# Mutational analysis of a minibinder against an ArsR family regulator

The target is an ArsR family transcriptional regulator from a Candidatus Bathyarchaeota archaeon.

Target sequence: MSESEIEKTLKNLNEKMDRIIARLDYLEQVIARYPDLASLSEVVFWFKTGLKMYDEPLKVLNRLLSLSRVVEEKMDDVSRAIIQSLALRGSMNISQITREIKAQRGKASRKTVRAKLKALMEKGLVEKTGQYFRLAREKTSK

Starting binder sequence: SELLDLMTNALAMHQQRTYEKAARIAGGSPRATELMKAGANVFYDPLFAILREATRQEEERRAQ

A model of the two together, with the target as the first chain:
Amino acid sequence: MSESEIEKTLKNLNEKMDRIIARLDYLEQVIARYPDLASLSEVVFWFKTGLKMYDEPLKVLNRLLSLSRVVEEKMDDVSRAIIQSLALRGSMNISQITREIKAQRGKASRKTVRAKLKALMEKGLVEKTGQYFRLAREKTSK
Amino acid sequence: SELLDLMTNALAMHQQRTYEKAARIAGGSPRATELMKAGANVFYDPLFAILREATRQEEERRAQ
């Protein structure tokens, strides 16, 4: 499955989720007319609340898809953890990144994280704005 | 591919954080948390299936 096919599938899924949410909103309105269906109303409410979280996973996957033309080689574990953490959080300063990597791997030093970030920036995988790092967008800097 | 591995792992990490958020929003109610997870998984489950299939197809191409 190509990157283009994945992106198209994500867009299609997003549209379907929007339609499902709209239909659940309507179902809630109908159920509200019948007081003896209160337990069903609660089920629909919580299920719909969970369903509405889908937009955040798309942001994570889209951030990674924007690296598709740059990611060519297997990364070391620390570099991979940095990339995944930036996909999840968007942007972070070096202290936040170091804390995230320590939480995931049990150890991290700011010196190691800084060295890996520098290498990732040289490869065009990471960008820095002020004190914050984020995943590069589709265009590589050269 | 490294990209597919990154996407699969990041999606799994995001799903776990969603489960933790659901528990907080539900105020510790196990029933409400379960329902929220079921709702969220309508999105996660097909994405994991897509990534698994893409990974499998990539492995088949390499075996040729």

All structures and binding effects described here are predicted by computation, and none is measured experimentally.

## Round 1: E2K and A26L

The helix 1 mutations E2K and A26L rank worse than the starting design, which remains the template (the best design so far). Binder Glu2 lies along target loop residues Val71, Glu73 and Lys74, hydrogen-bonds to the Met75 backbone and forms a salt bridge with Arg80. Lysine only grazes Val71. This loss may outweigh the closer fit of binder Leu26 against target Trp46.

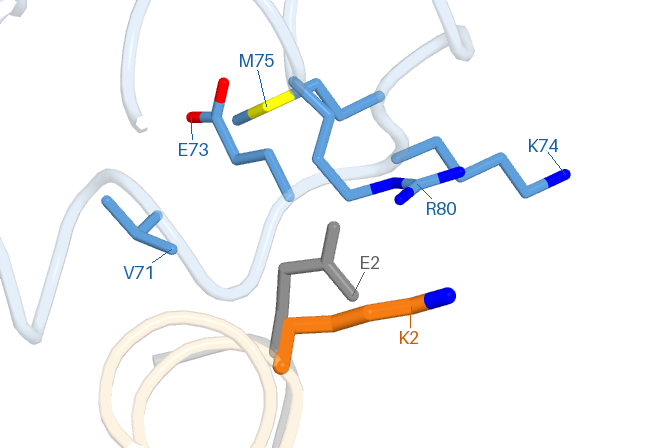
E2K near target Val71, Met75 and Arg80, with the old side chain gray, the new one orange and target residues blue. The close-ups each come from a single predicted structure, whose polar contacts are dashed; a bond that most other predictions lack is treated as absent in the text.

## Round 2: F43Y and Y44E

F43Y and Y44E, in helix 2, have a positive predicted effect and enter the template. Binder Tyr43 keeps phenylalanine's contacts with target Met17, Tyr54 and Pro57, exchanges Leu13 and Leu58 for Leu51 and Met53, and hydrogen-bonds to the Met53 backbone. Binder position 44 loses steady contact with Pro57. A ring that offers both packing and a hydroxyl plausibly explains the gain, although neither mutation is tested alone here.

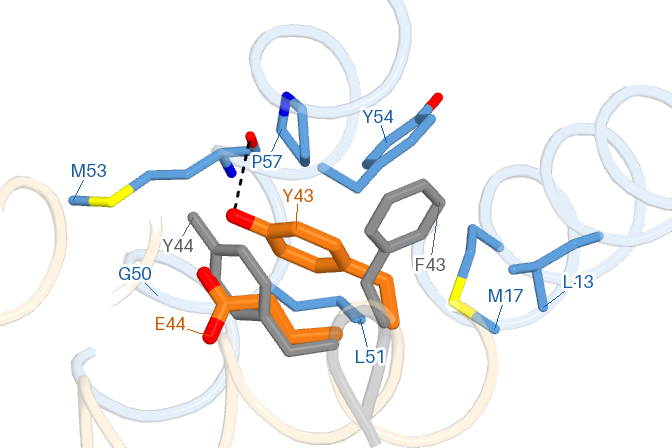
F43Y and Y44E near target Met17, Met53, Tyr54 and Pro57.

## Round 3: D5H and M7V

The calculation disfavors D5H with M7V, both in helix 1. The shorter Val7 retains target Leu61 and Leu65 but misses Leu64, which methionine reaches, while His5 loses aspartate's marginal contact with target Gln84. Poorer coverage of the leucine patch may contribute, as may binder Glu2 loosening from the target loop.

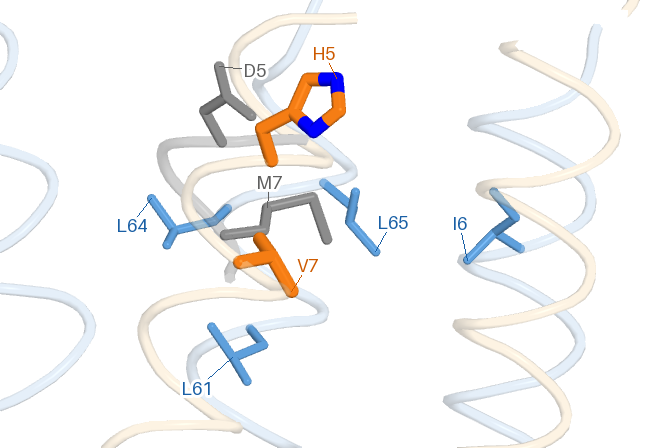
M7V and D5H with target Leu61, Leu64 and Leu65.

## Round 4: L6E

L6E, in helix 1, ranks worse. Binder Leu6 nestles among target Val71, Met75, Arg80, Ile83 and Gln84, whereas glutamate finds no lasting partner, not even Arg80. The site appears to need nonpolar bulk despite the nearby positive charge.

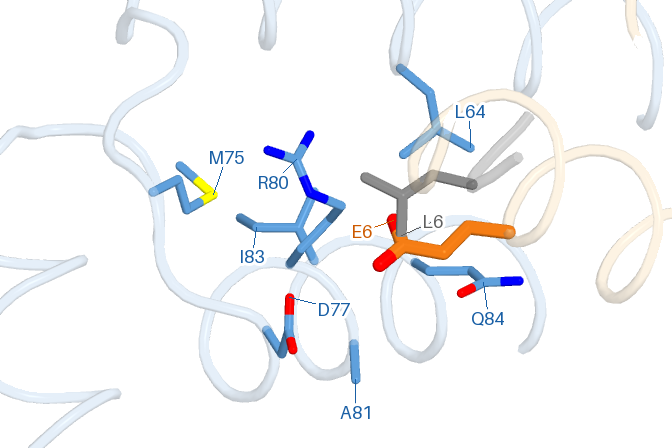
L6E beside target Met75, Arg80, Ile83 and Gln84.

## Round 5: I50T

The predicted effect of I50T, in helix 2, is negative. Both side chains touch target Thr9, so the local contacts do not explain the result. Threonine's smaller nonpolar surface may matter, or the accompanying loss of contact between binder Glu2 and Leu6 and target Met75.

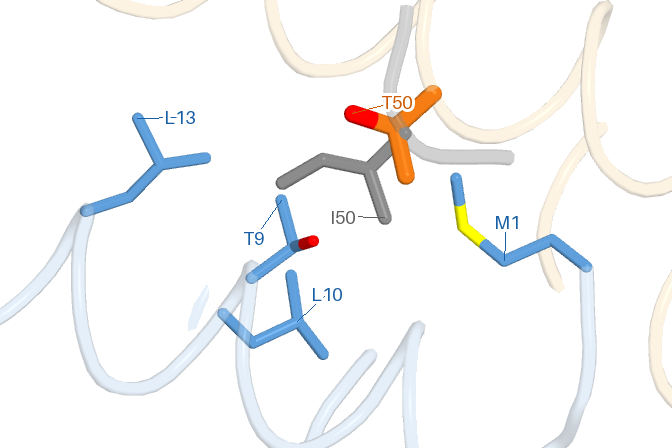
I50T near target Thr9, Leu10 and Leu13.

## Round 6: I25V and L47R

Together, I25V and L47R rank far worse, and the variant cannot be placed reliably on the target. In the template, Leu47 of helix 2 rests on target Leu13, Pro57 and Leu61, while Ile25 of helix 1 only skims Trp46 and Met53. Forcing a charge into the nonpolar patch is the likelier cause, though it is not isolated.

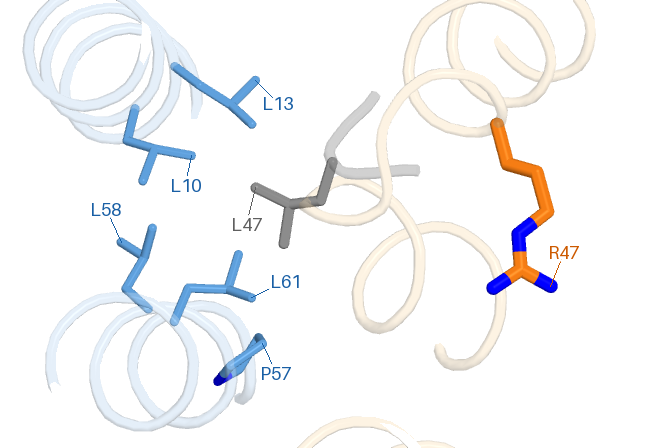
L47R, with the variant overlaid on the template's pose, near target Leu13, Pro57 and Leu61.

## Round 7: L6V and A54Y

L6V with A54Y is strongly disfavored. Binder Val6 touches target Leu64 and Gln84 but gives up Val71, Met75, Arg80 and Ile83. The new tyrosine in helix 2 extends alanine's contact with target Met1 to Glu3 and Ile6. Valine may underfill its site, or the tyrosine may shift the binder unfavorably.

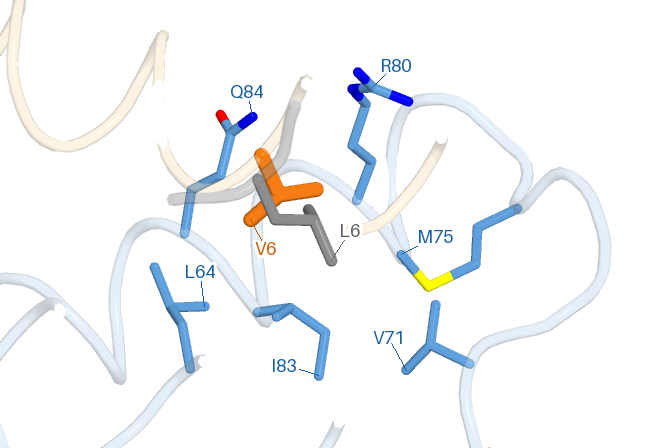
L6V among target Leu64, Met75, Ile83 and Gln84.

## Round 8: E2R and M36W

E2R and M36W have a negative predicted effect. Binder Arg2 loses the loop contacts and sets a positive charge near target Arg80, probably turning attraction into repulsion. In helix 2, Trp36 keeps target Thr49 and Gly50 but trades Trp46 for Met53, and its separate effect is unknown.

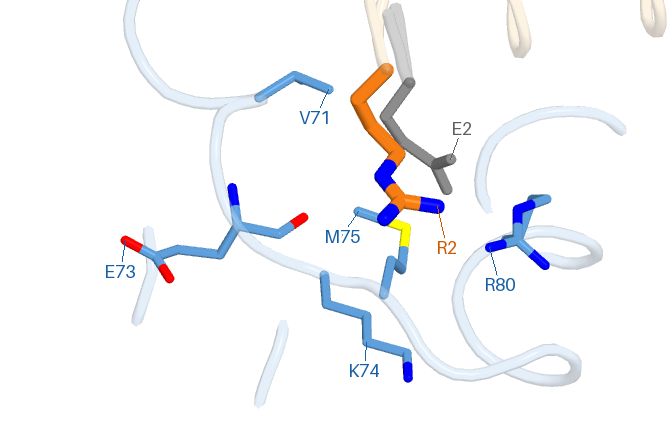
E2R beside target Glu73, Met75 and Arg80.

## Round 9: E2A and L35S

The pair E2A and L35S ranks worse. Binder Ala2 merely brushes the target loop, without glutamate's hydrogen bond or salt bridge. Ser35, in helix 2, retains target Trp46 but loses Val43. Both mutations shorten an interface side chain, so either could carry the cost.

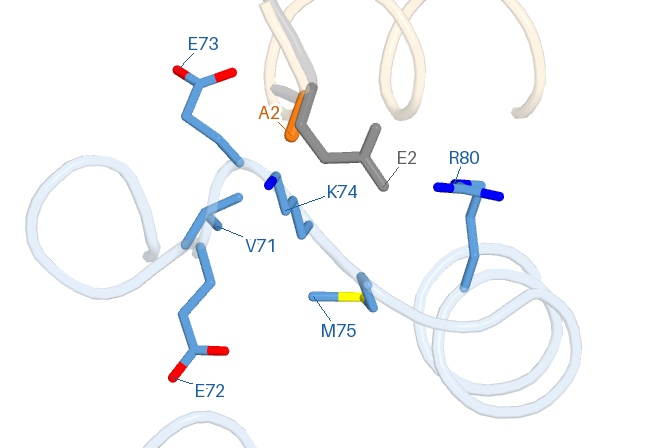
E2A near target Val71, Glu72, Glu73 and Arg80.

## Round 10: L3F and I25A

The calculation disfavors L3F with I25A, both in helix 1. Binder Phe3 adds target Glu3 and Leu65 to leucine's contacts with Leu64 and Ser68, while Ala25 stays peripheral. Elsewhere, target Glu56 loses its contact with binder His14 and its salt bridge with binder Lys21, suggesting that the local gain comes with a shifted helix.

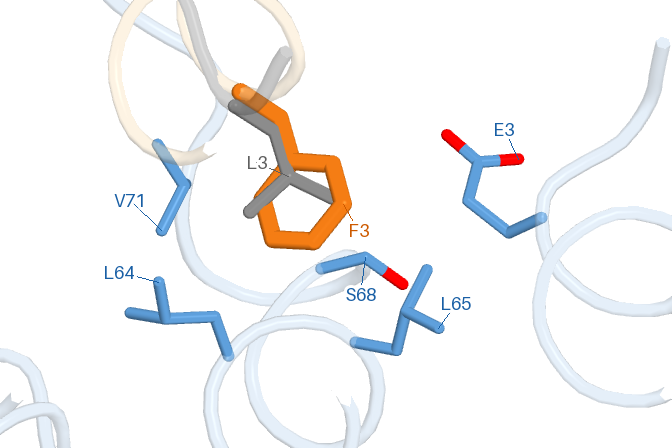
L3F against target Glu3, Leu64, Leu65 and Ser68.

## Round 11: L3R

L3R has a large negative predicted effect. Where leucine simply leans on target Leu64 and Ser68, arginine forms a salt bridge with Glu3 and hydrogen bonds to the backbones of Leu65, Leu67 and Ser68. Binder Leu6, Met13 and His14 meanwhile lose contacts. The new polar bonds may not repay this disturbance and the cost of removing water from a charge.

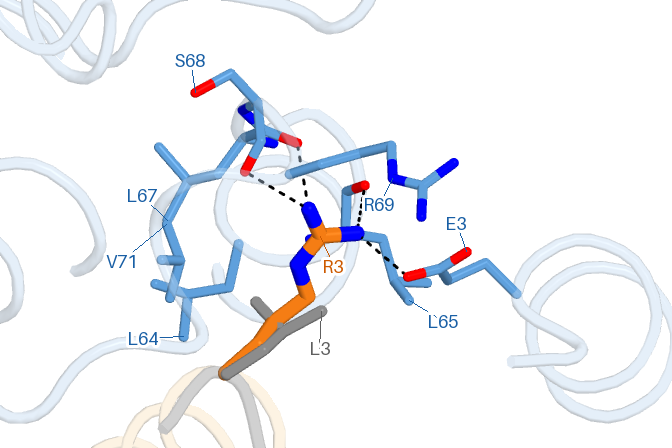
L3R with target Glu3, Leu65, Leu67 and Ser68.

## Round 12: Y43V

Y43V ranks worse than the template. The binder's valine still meets target Met17 and Tyr54 but loses Leu51, Pro57 and Met53, including the backbone hydrogen bond. This single mutation supports the inference that tyrosine's reach and hydroxyl suit the site.

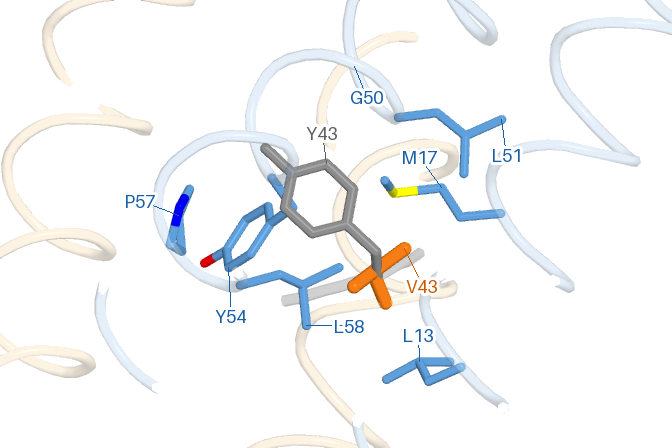
Y43V near target Met17, Leu51, Tyr54 and Pro57.

## Round 13: H14Q

H14Q, in helix 1, is favored by the calculation and joins the template. Glutamine preserves histidine's contacts with target Glu56, Pro57 and Leu88 and adds Val60. Binder Asn9 regains a hydrogen bond to target Gln84, and binder Leu11 and Thr18 meet target Leu61 and Met53, respectively, although the Lys21 salt bridge is lost. The flexible amide may let the helix settle better than the rigid ring does.

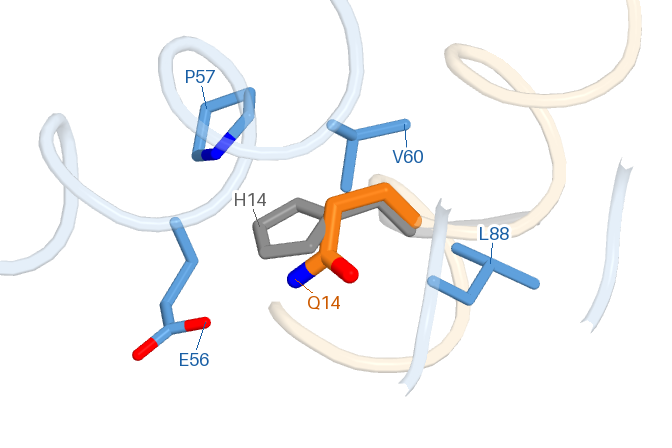
H14Q among target Glu56, Pro57, Val60 and Leu88.

## Round 14: L11Y and E44D

L11Y with E44D ranks far worse than the new template. Binder Tyr11 keeps target Leu61 and adds Pro57, which binder Leu47 no longer touches. Asp44 lacks even glutamate's faint contact with Pro57. Crowding by the ring is possible, but these modest changes do not explain so large a drop.

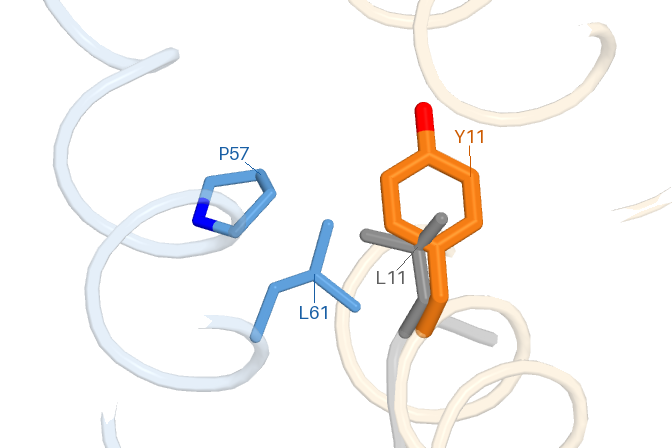
L11Y beside target Pro57 and Leu61.

## Round 15: R31M

R31M, in helix 2, is strongly disfavored, and no dependable bound arrangement emerges. Binder Arg31 only grazes target Val43 in the template, so the contacts leave this outcome unexplained.

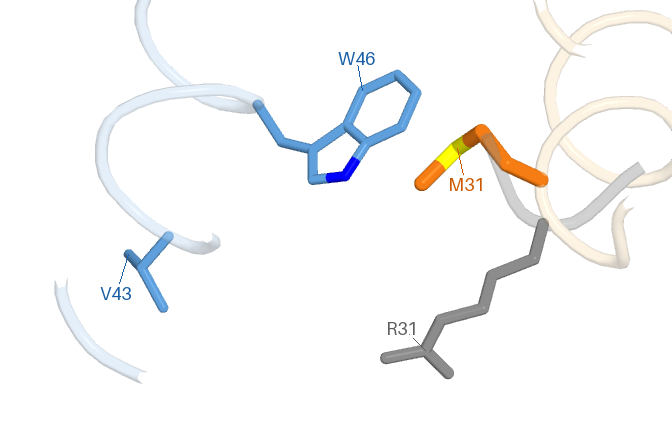
R31M with target Val43 and Trp46.

## Round 16: E2Q and L3I

The predicted effect of E2Q with L3I is about neutral, and the template is kept. Binder Ile3 touches target Leu64 and Ser68, as leucine does. Gln2 lacks the salt bridge but stays against target Val71 and hydrogen-bonds to the backbone of Glu73 instead of Met75. A polar hold on the loop may therefore suffice, unless isoleucine masks a loss.

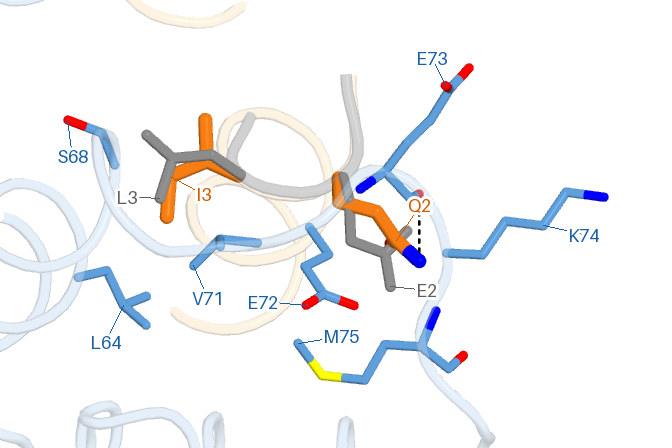
E2Q and L3I near target Leu64, Ser68, Val71 and Glu73.

## Round 17: R17K and L35F

R17K and L35F together rank worse. In helix 1, Lys17 loses arginine's packing against target Arg89 while remaining near its like charge. Binder Phe35 meets target Val43 and Trp46, as leucine does, and binder Asn9 loses its hydrogen bond to Gln84. The cost cannot be assigned to either mutation.

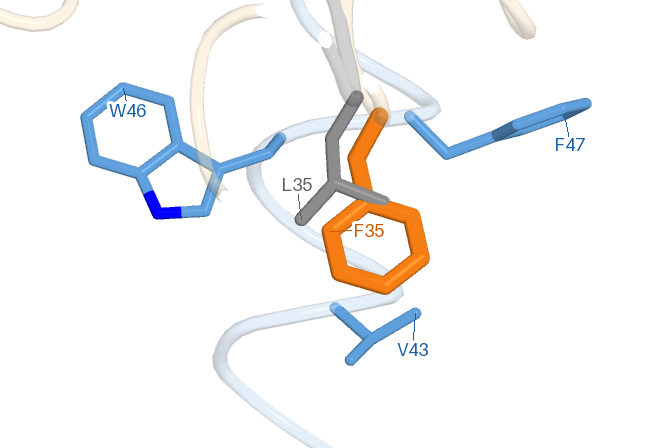
L35F near target Val43, Trp46 and Phe47.

## The design with H14Q, F43Y and Y44E

The best design overall carries H14Q, F43Y and Y44E. It ranks far better than the start, and its interface is predicted with confidence.

Final binder sequence: SELLDLMTNALAMQQQRTYEKAARIAGGSPRATELMKAGANVYEDPLFAILREATRQEEERRAQ

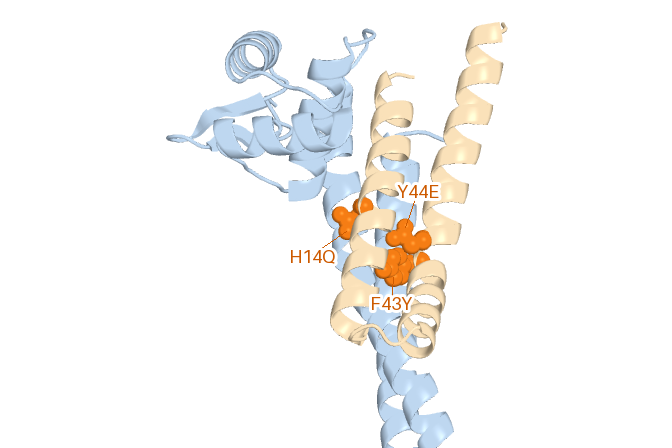
The final complex, with the target pale blue, the binder pale orange and the H14Q, F43Y and Y44E side chains as orange spheres.

## What the predictions favor

The predictions favor a largely nonpolar interface with well-placed polar anchors. On binder helix 1, these are Gln14 against target Pro57 and Val60, and glutamate, or perhaps glutamine, at position 2 holding the target loop. Between them, the favored side chains are leucine or isoleucine at 3, leucine at 6 beside target Ile83, and Met7 and Leu11 over target Leu61.

On helix 2, the calculation prefers Tyr43, bonded to the target Met53 backbone, and isoleucine over threonine at 50. Binder Leu35 and Met36 cover target Trp46, and Leu47 covers Leu13 and Pro57, though support for these comes from paired mutations. Binder Arg31 is preferred to methionine for unclear reasons.

Disfavored designs include those with a positive charge at binder position 2, charged residues at 3, 6 or 47, shorter side chains at 6, 7, 35 or 43, or aromatic rings at 3, 11, 35 or 36, many tested only in pairs. Extra local contacts do not ensure better predicted binding when the rest of the interface is disturbed.